A protein surface rich in lysine and arginine poses an awkward chemical problem. These side chains are flexible and well solvated, and each joins a charged tip to a hydrocarbon stem, so a partner must reconcile charge pairing with close packing. The target here, a Ner winged helix-turn-helix DNA-binding domain-containing protein from Idiomarina, presented such a surface to a 92-residue minibinder.

Target sequence: MNNKSCKKARVAPGPASDMHPADVKCALEKAGWSLRQLSKKHNLSPSAFAKALVTRVPRLQKIIADELGINPWDIWPSRYDAQNNPIKFKRGRKPKNYSTESRHQGQGAAS

Starting binder sequence: GEDLFDVLLSLTEESIMRAARRALRNGASRRQRRNVRFFLIYFLPDDDEEDFARFFRRNERSIKSGLRVILEFMARNGELSEEAFDRAAANQ

Computed backbone of the complex, before any changes:
């Protein structure tokens, strides 16, 4: 028997292993919070926690997990590695912020 | 509005991004493509993973419009039922 029976680092499960967003929403409601109420409590955008249920936002994931009294990796196994650290990955780069500042729609550009 | 974001909860990130790329490449107007990009800025996590509350408030109409475009493209492609899209869009 080889002493490295763990042939390789454990690969994180896919998103299908994560708790469904509807179930997370329901669990929060049983704990006394709608997604909107929780967003308001934390001075976040109204859709912040809906966003966190669909895509990776480790900070907001921790807030949800704390409210539910469980660990974030129990809710989203696919978002954490075998050591329960958030998996780092890069998405495509966002457009430059110039699209929100220098190209304001209705920035009085009546000229 | 809220109902469009409720539909989002039933979808995967991969399917949303696939539809966004289709909209940016095919059939969307210049204004629609700009709105899709505003949604993607809001939707994709930053490297520092902060919430974009101020960005959302400043650009709420564009972000919601961008999401609507993405969901419409998903419905056309059979990835979302047209009934579900119509209900969410009507409730804006």
């Amino acid at each position: 028997m080889n002493n490295k029976s763990c042939k390789k680092a454990r690969v994180a499960p896919g998103p299908a292993s994560d708790m469904h967003p509807a179930d997370v929403k329901c669990a929060l409601e049983k704990a006394g919070w709608s997604l909107r109420q929780l967003s308001k409590k934390h001075n976040l955008s109204p859709s912040a926690f809906a966003k966190a249920l669909v895509t990776r936002v480790p900070r907001l994931q921790k807030i949800i997990a704390d409210e539910l009294g469980i660990n974030p990796w129990d809710i989203w196994p696919s978002r954490y590695d075998a050591q329960n650290n958030p998996i780092k990955f890069k998405r495509g780069r966002k457009p430059k912020n110039y699209s929100t500042e220098s190209r304001h729609q209705g920035q009085g550009a009546a000229s | 509005g809220e109902d469009l974001f409720d539909v989002l909860l039933s979808l995967t990130e991969e399917s949303i991004m696939r539809a966004a790329r289709r909209a940016l490449r095919n059939g969307a107007s210049r204004r629609q493509r700009r709105n899709v990009r505003f949604f993607l800025i809001y939707f994709l996590p930053d490297d520092d993973e902060e919430d974009f509350a101020r960005f959302f408030r400043r650009n709420e109409r564009s972000i919601k419009s961008g999401l609507r475009v993405i969901l419409e493209f998903m419905a056309r492609n059979g990835e979302l039922s047209e009934e579900a899209f119509d209900r969410a869009a009507a409730n804006q």

All structures and binding outcomes were computed, with no affinity measurements behind them. Each round made substitutions in the incumbent, the best binder up to that point, and compared the variant with it.

## Round 1: L9M + F56L

Introduced into the starting binder, L9M + F56L produced a loss in predicted binding. L9 in helix 1 had rested against target P21, A50 and L53, and F56 in helix 4 against target S45 and P46. The variant could not be placed reliably, and neither substitution could be blamed separately. The starting binder remained the incumbent.

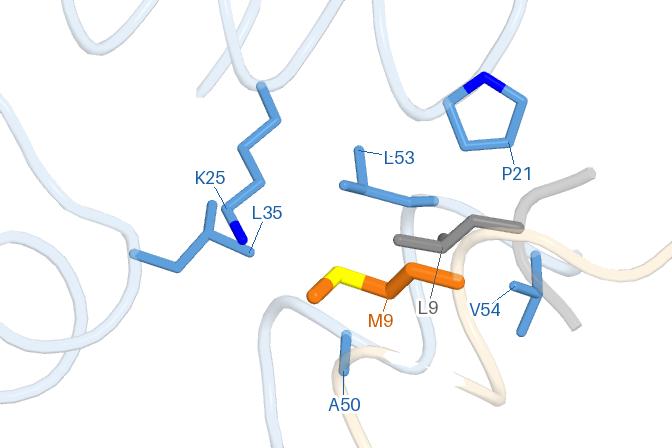
L9M is shown near target P21, A50 and L53, with the old side chain gray, the new one orange and target residues blue. Throughout, dashed lines are the polar contacts of just the one model drawn; the discussion ignores those that don't recur across predictions.

## Round 2: L44S

Binding was evaluated for L44S, which was predicted to help greatly. In the loop after helix 3, L44 had only grazed target K51 and R91. S44 made a backbone hydrogen bond to K51 and met target G92. The binder shifted, adding hydrogen bonds from its Y42 and P45 to the target backbone at A48 and G92, respectively. Serine may have let the loop settle closer in this setting, and it was carried forward.

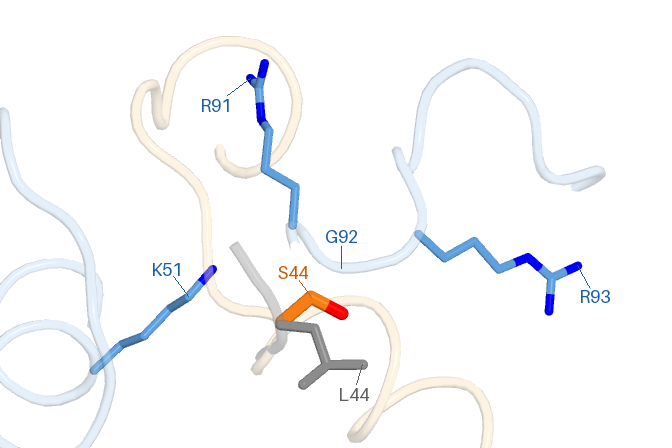
L44S is shown with target K51, R91, G92 and R93.

## Round 3: Y42N + S44R

With Y42N + S44R in place, predicted binding fell sharply. Y42 in helix 3 had hydrogen-bonded to target S45, S47 and A48, and both replaced residues had made backbone hydrogen bonds to target K51. No dependable pose emerged. Either losing the ring or adding positive charge near basic residues could have been responsible, and the pair was dropped.

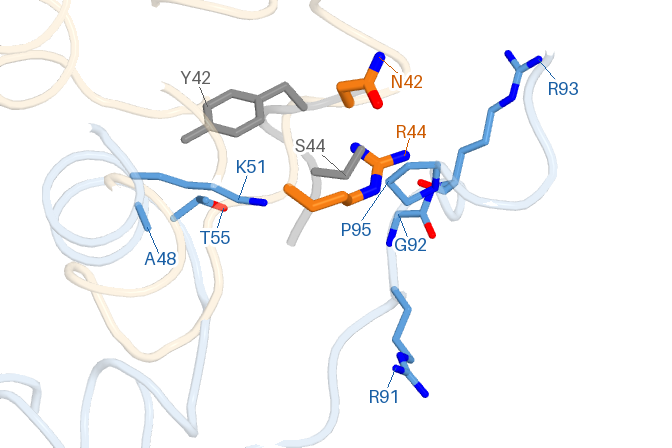
Y42N + S44R is overlaid on the earlier pose near target A48, K51 and R91.

## Round 4: L9A + S10R

L9A + S10R likely made the binder tighter than the incumbent, according to the prediction. In helix 1, A9 kept target A50 but exchanged P21 and L53 for K25. S10 had lacked a steady partner, whereas R10 lay against target A22 and K25 despite the like charge. The pose shifted, bringing binder L8 and E13 onto target V54, and binder T12 onto target H20. This broader packing may have outweighed the repulsion. Both substitutions were retained and shared the credit.

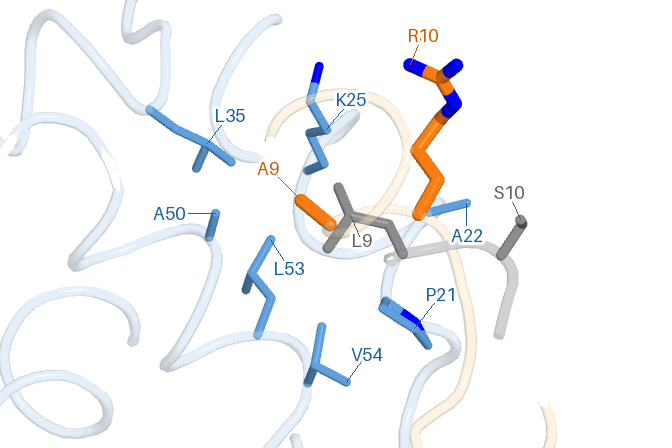
L9A + S10R is shown with target P21, A22, K25 and A50.

## Round 5: R10D + I41R

Introducing R10D + I41R greatly decreased predicted affinity. D10 replaced arginine's packing against target K25 with a salt bridge. In helix 3, I41 had touched target R93 and Y98, while R41 sat near the like charge of target K94. The new ion pair apparently could not offset the other changes, and the incumbent stood.

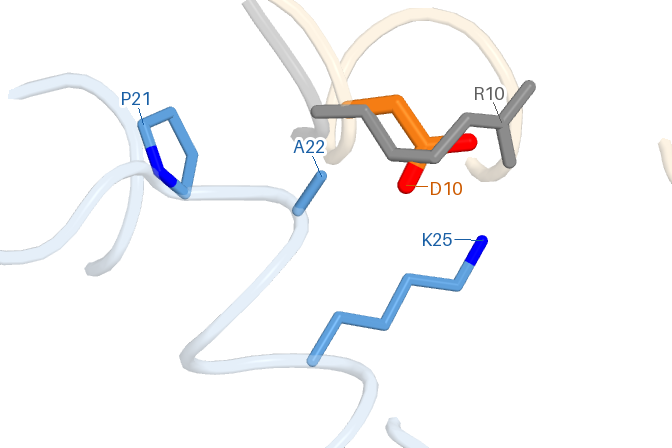
R10D is shown with target P21, A22 and K25.

## Round 6: R10D

Introduced alone into the incumbent, R10D produced a large loss in predicted binding. D10 still touched target A22 but no longer K25, and binder A9, T12 and I41 also lost contacts. Arginine's long stem thus seemed more useful here than a complementary charge, and R10 stayed.

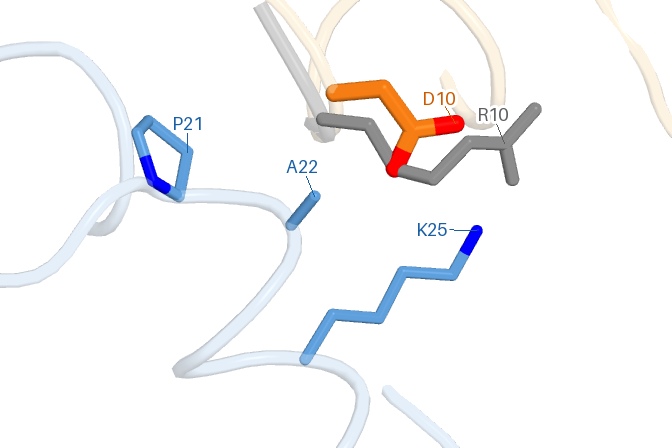
R10D is shown beside target P21, A22 and K25.

## Round 7: A9T + E13D

Binding was evaluated for A9T + E13D, which was predicted to hurt severely. The branched T9 kept target A50 but traded K25 for L35. E13 in helix 2 had lain against target V54 and T55 and hydrogen-bonded to the latter, whereas the shorter D13 scarcely reached V54. Added bulk or lost reach might have explained the result, and neither substitution was kept.

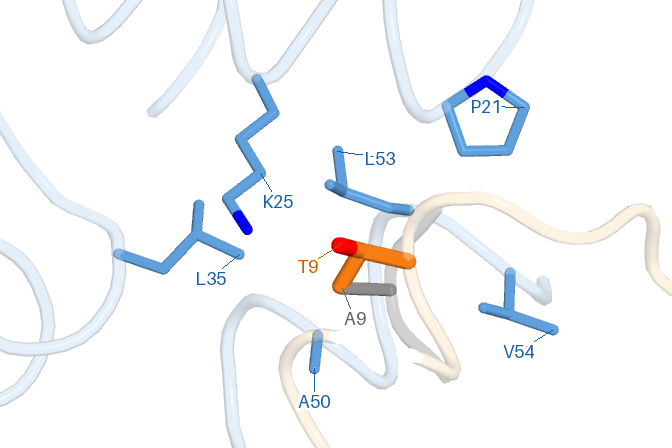
A9T is shown with target K25, L35 and A50.

## Round 8: F43R + F56V

With F43R + F56V in place, modelled binding fell steeply. F43 in helix 3 had covered target V54, while F56 had only brushed target S47. Placing a charge against valine was a plausible cause, but the variant had no trustworthy pose to support that reading. It was set aside.

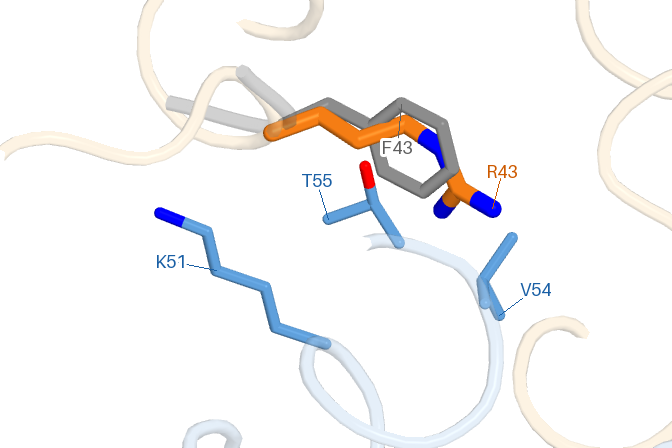
F43R is overlaid on the earlier pose near target K51, V54 and T55.

## Round 9: Y42I

Y42I likely made the binder much looser than the incumbent in the prediction. Tyrosine had hydrogen-bonded to target S47 and lain along target K51, and isoleucine offered neither a hydroxyl nor a flat ring. Although its contacts could not be assigned with confidence, this single substitution marked Y42 as important, and tyrosine stayed.

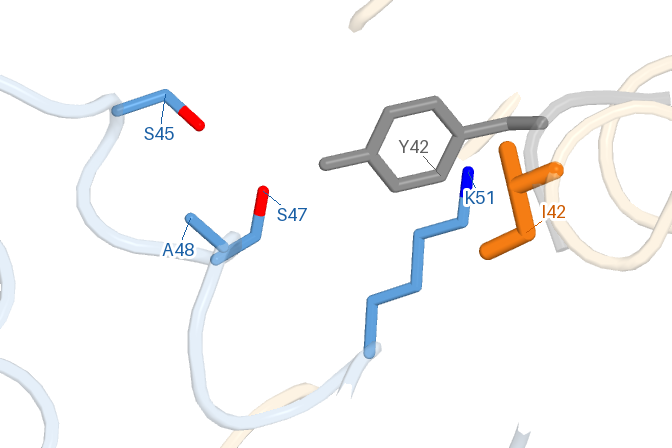
Y42I is overlaid on the earlier pose near target S45, S47, A48 and K51.

## Round 10: R10D + P45Y

Introducing R10D + P45Y strongly decreased computed affinity. D10 again swapped packing for a salt bridge with target K25, and loop residue 45 moved from target F89 to P95. In the shifted pose, binder S44 lost its backbone hydrogen bond to target K51. Because R10D had been damaging alone, the effect of P45Y remained uncertain. Both were discarded.

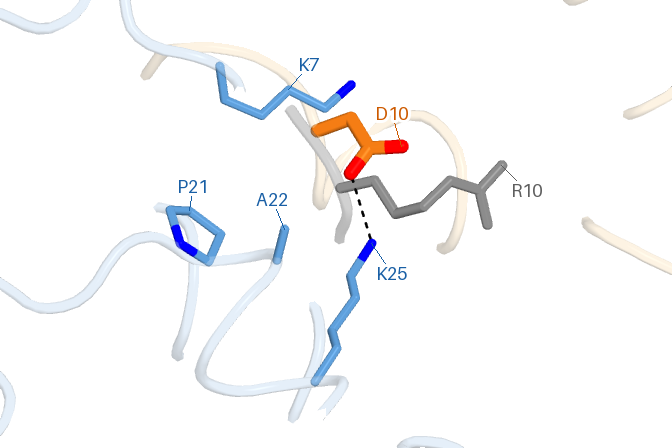
R10D is shown with target K7, P21, A22 and K25.

## Round 11: D47S

Introduced into the incumbent, D47S produced a large loss in modelled binding. The loop aspartate had touched target F89 and formed a salt bridge with target R91. Serine instead hydrogen-bonded to target K51 as the binder shifted. A neutral hydroxyl was probably a poor replacement for a carboxylate in these basic surroundings, and D47 remained.

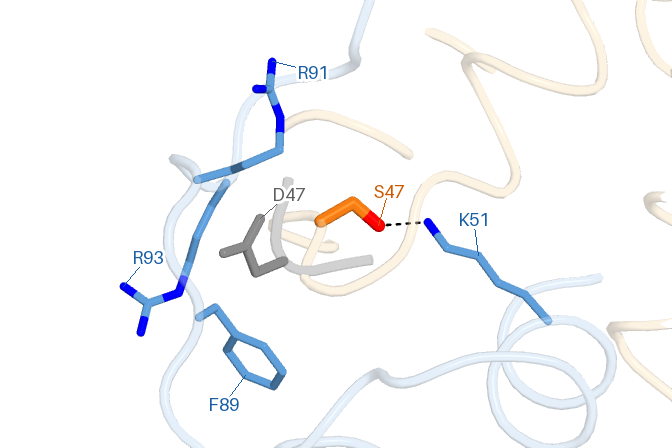
D47S is shown with target K51, F89 and R91.

## Round 12: D3I

Binding was evaluated for D3I, which was predicted to hurt greatly. Near the binder's amino terminus, D3 had formed a salt bridge with target R36, but I3 found no lasting partner. Binder E2 moved against R36, apparently without making up for the lost ion pair. D3 was kept.

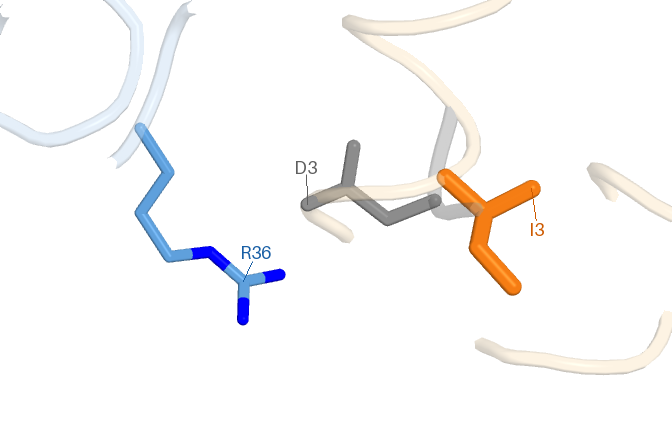
D3I is shown with target R36.

## Round 13: Y42W + E49D

With Y42W + E49D in place, predicted binding stayed about level. W42 lost the hydrogen bond to target S47 but lay against S47 and K51 and preserved the backbone bond to K51. In helix 4, D49 gave up glutamate's contacts with target R59 and L60, while binder D48 took over the salt bridge to R59. A replacement ring and a neighbouring acid may have cushioned the changes. The incumbent stood.

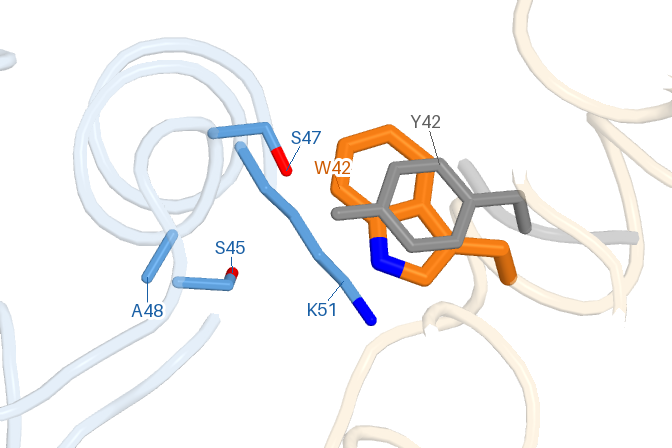
Y42W is shown with target S45, S47, A48 and K51.

## Round 14: T12L

T12L likely made the binder looser than the incumbent, as modelled. Both side chains, in the loop after helix 1, touched target H20 and P21, so the local contacts did not explain the result. The cost may have been indirect, since binder A9 lost target K25 and binder D46 lost its salt bridge to target K51. T12 stayed.

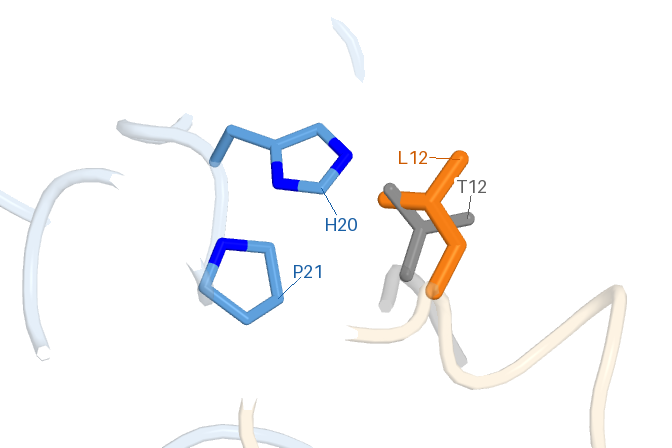
T12L is shown with target H20 and P21.

## Round 15: T12D + Y42W

Introducing T12D + Y42W decreased predicted affinity. Where T12 had rested on target H20 and P21, D12 only skimmed P21 and V54. W42 made the same contacts as in round 13, and binder D46 lost its salt bridge to target K51. The earlier level result with tryptophan suggested T12D as the cause without isolating it. The pair was dropped.

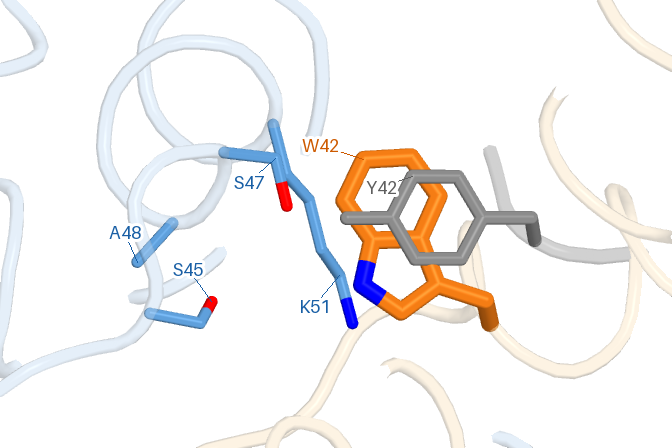
Y42W is shown beside target S45, S47, A48 and K51.

## Round 16: L11V + R58E

Introduced into the incumbent, L11V + R58E produced a large loss in computed binding. Loop residue L11 had made only glancing contact with target P21 and V54, and R58 in helix 4 had sat near the like charge of target R103. These contacts did not account for the loss. The variant lacked a reliable pose and was rejected.

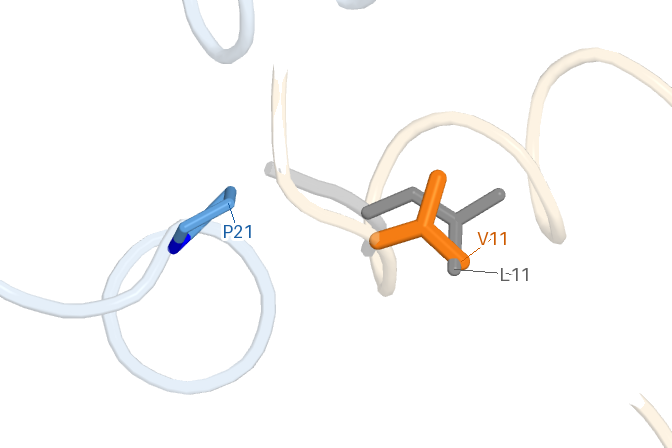
L11V is overlaid on the earlier pose near target P21.

## Round 17: R10I + R54W

Binding was evaluated for R10I + R54W, which was predicted to hurt severely. I10 left target A22 and K25 and hardly reached H20. In helix 4, W54 met target K96, where arginine had had no steady partner. The binder shifted and its D3 lost the salt bridge to target R36. The new contact seemed insufficient compensation, and the incumbent remained.

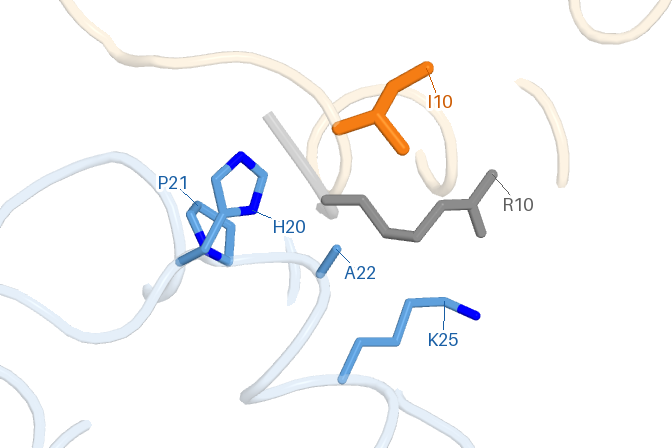
R10I is shown with target H20, A22 and K25.

## Round 18: I41W + P45I

With I41W + P45I in place, predicted binding fell sharply. Residue 41 moved from target R93 and Y98 to K94 and P95, while residue 45 left target F89 and only grazed K51 and G92. Binder S44 and D46 lost their bonds to target K51. Extra bulk or the loss of proline's rigidity may have displaced the loop, and neither substitution was kept.

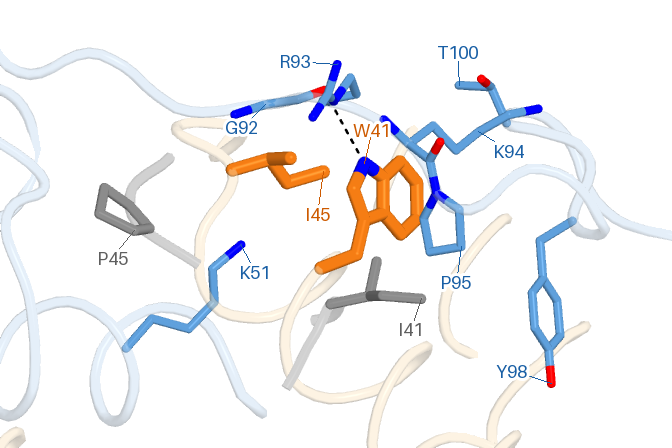
I41W + P45I is shown with target K51, G92, K94, P95 and Y98.

## Round 19: F43L + S44L

F43L + S44L likely made the binder tighter than the incumbent in the prediction. L43 preserved the contact with target V54 and added a backbone hydrogen bond to target T55, which binder E13 released. Binder D47 gained contacts with target P58 and R59. L44 kept the backbone bond to target K51 that it had lacked in the starting binder, suggesting that serine's earlier advantage depended on its surroundings. Both substitutions were carried forward, their separate effects unresolved.

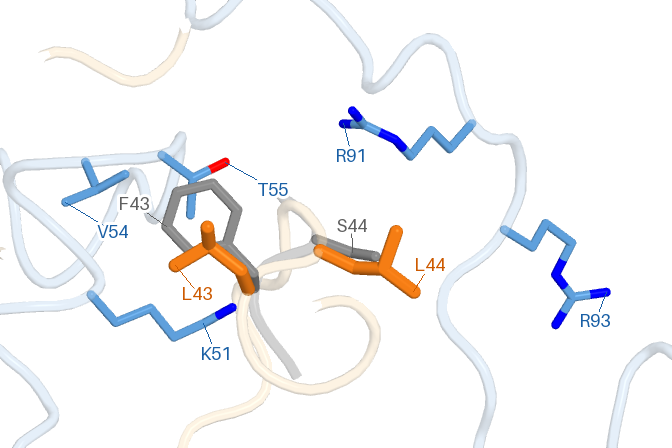
F43L + S44L is shown with target K51, V54 and T55.

## What the predictions favored

The round 19 variant was the best overall, with far better predicted binding than the start. Since position 44 had returned to leucine, its net substitutions were L9A + S10R + F43L.

Final binder sequence: GEDLFDVLARLTEESIMRAARRALRNGASRRQRRNVRFFLIYLLPDDDEEDFARFFRRNERSIKSGLRVILEFMARNGELSEEAFDRAAANQ

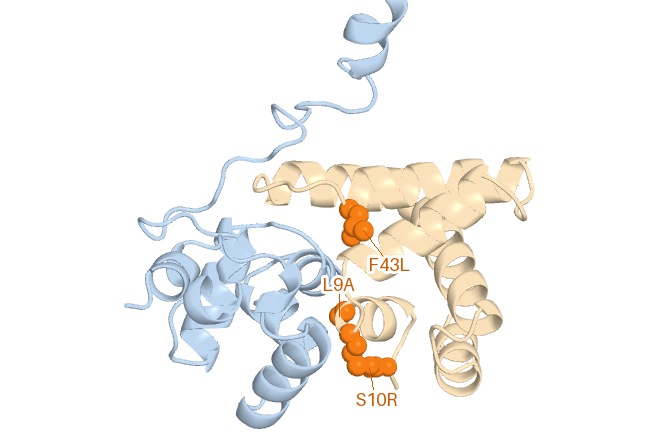
The final complex is shown with the target pale blue, the binder pale orange and side chains that differ from the start as orange spheres.

The final interface was modelled with confidence. Around helix 1, the predictions favored a small residue at position 9 together with a long arginine at 10, against target A22, K25 and A50, and threonine at 12 beside target H20 and P21. Binder F5, L8 and E13 extended this packing over target S47, A50 and V54. In helix 3, they favored an aromatic ring at 42 against target S47 and K51, flanked by hydrophobic side chains, I41 on target Y98 and L43 on target V54. Position 44 could bond to target K51 through the backbone with either serine or leucine, depending on context.

Acidic residues were favored at binder position 3, paired with target R36, and at 47, finally beside target P58 and R59. Charge alone was nevertheless a poor guide, since every variant with aspartate at 10 fared much worse, even when it formed a salt bridge. The predictions argued against that substitution, against neutralizing D3 or D47, against leucine at 12 and against removing the ring at 42. Less certainly, because the evidence came from paired substitutions, they also disfavored shortening E13, replacing P45, or placing arginine at 41, 43 or 44.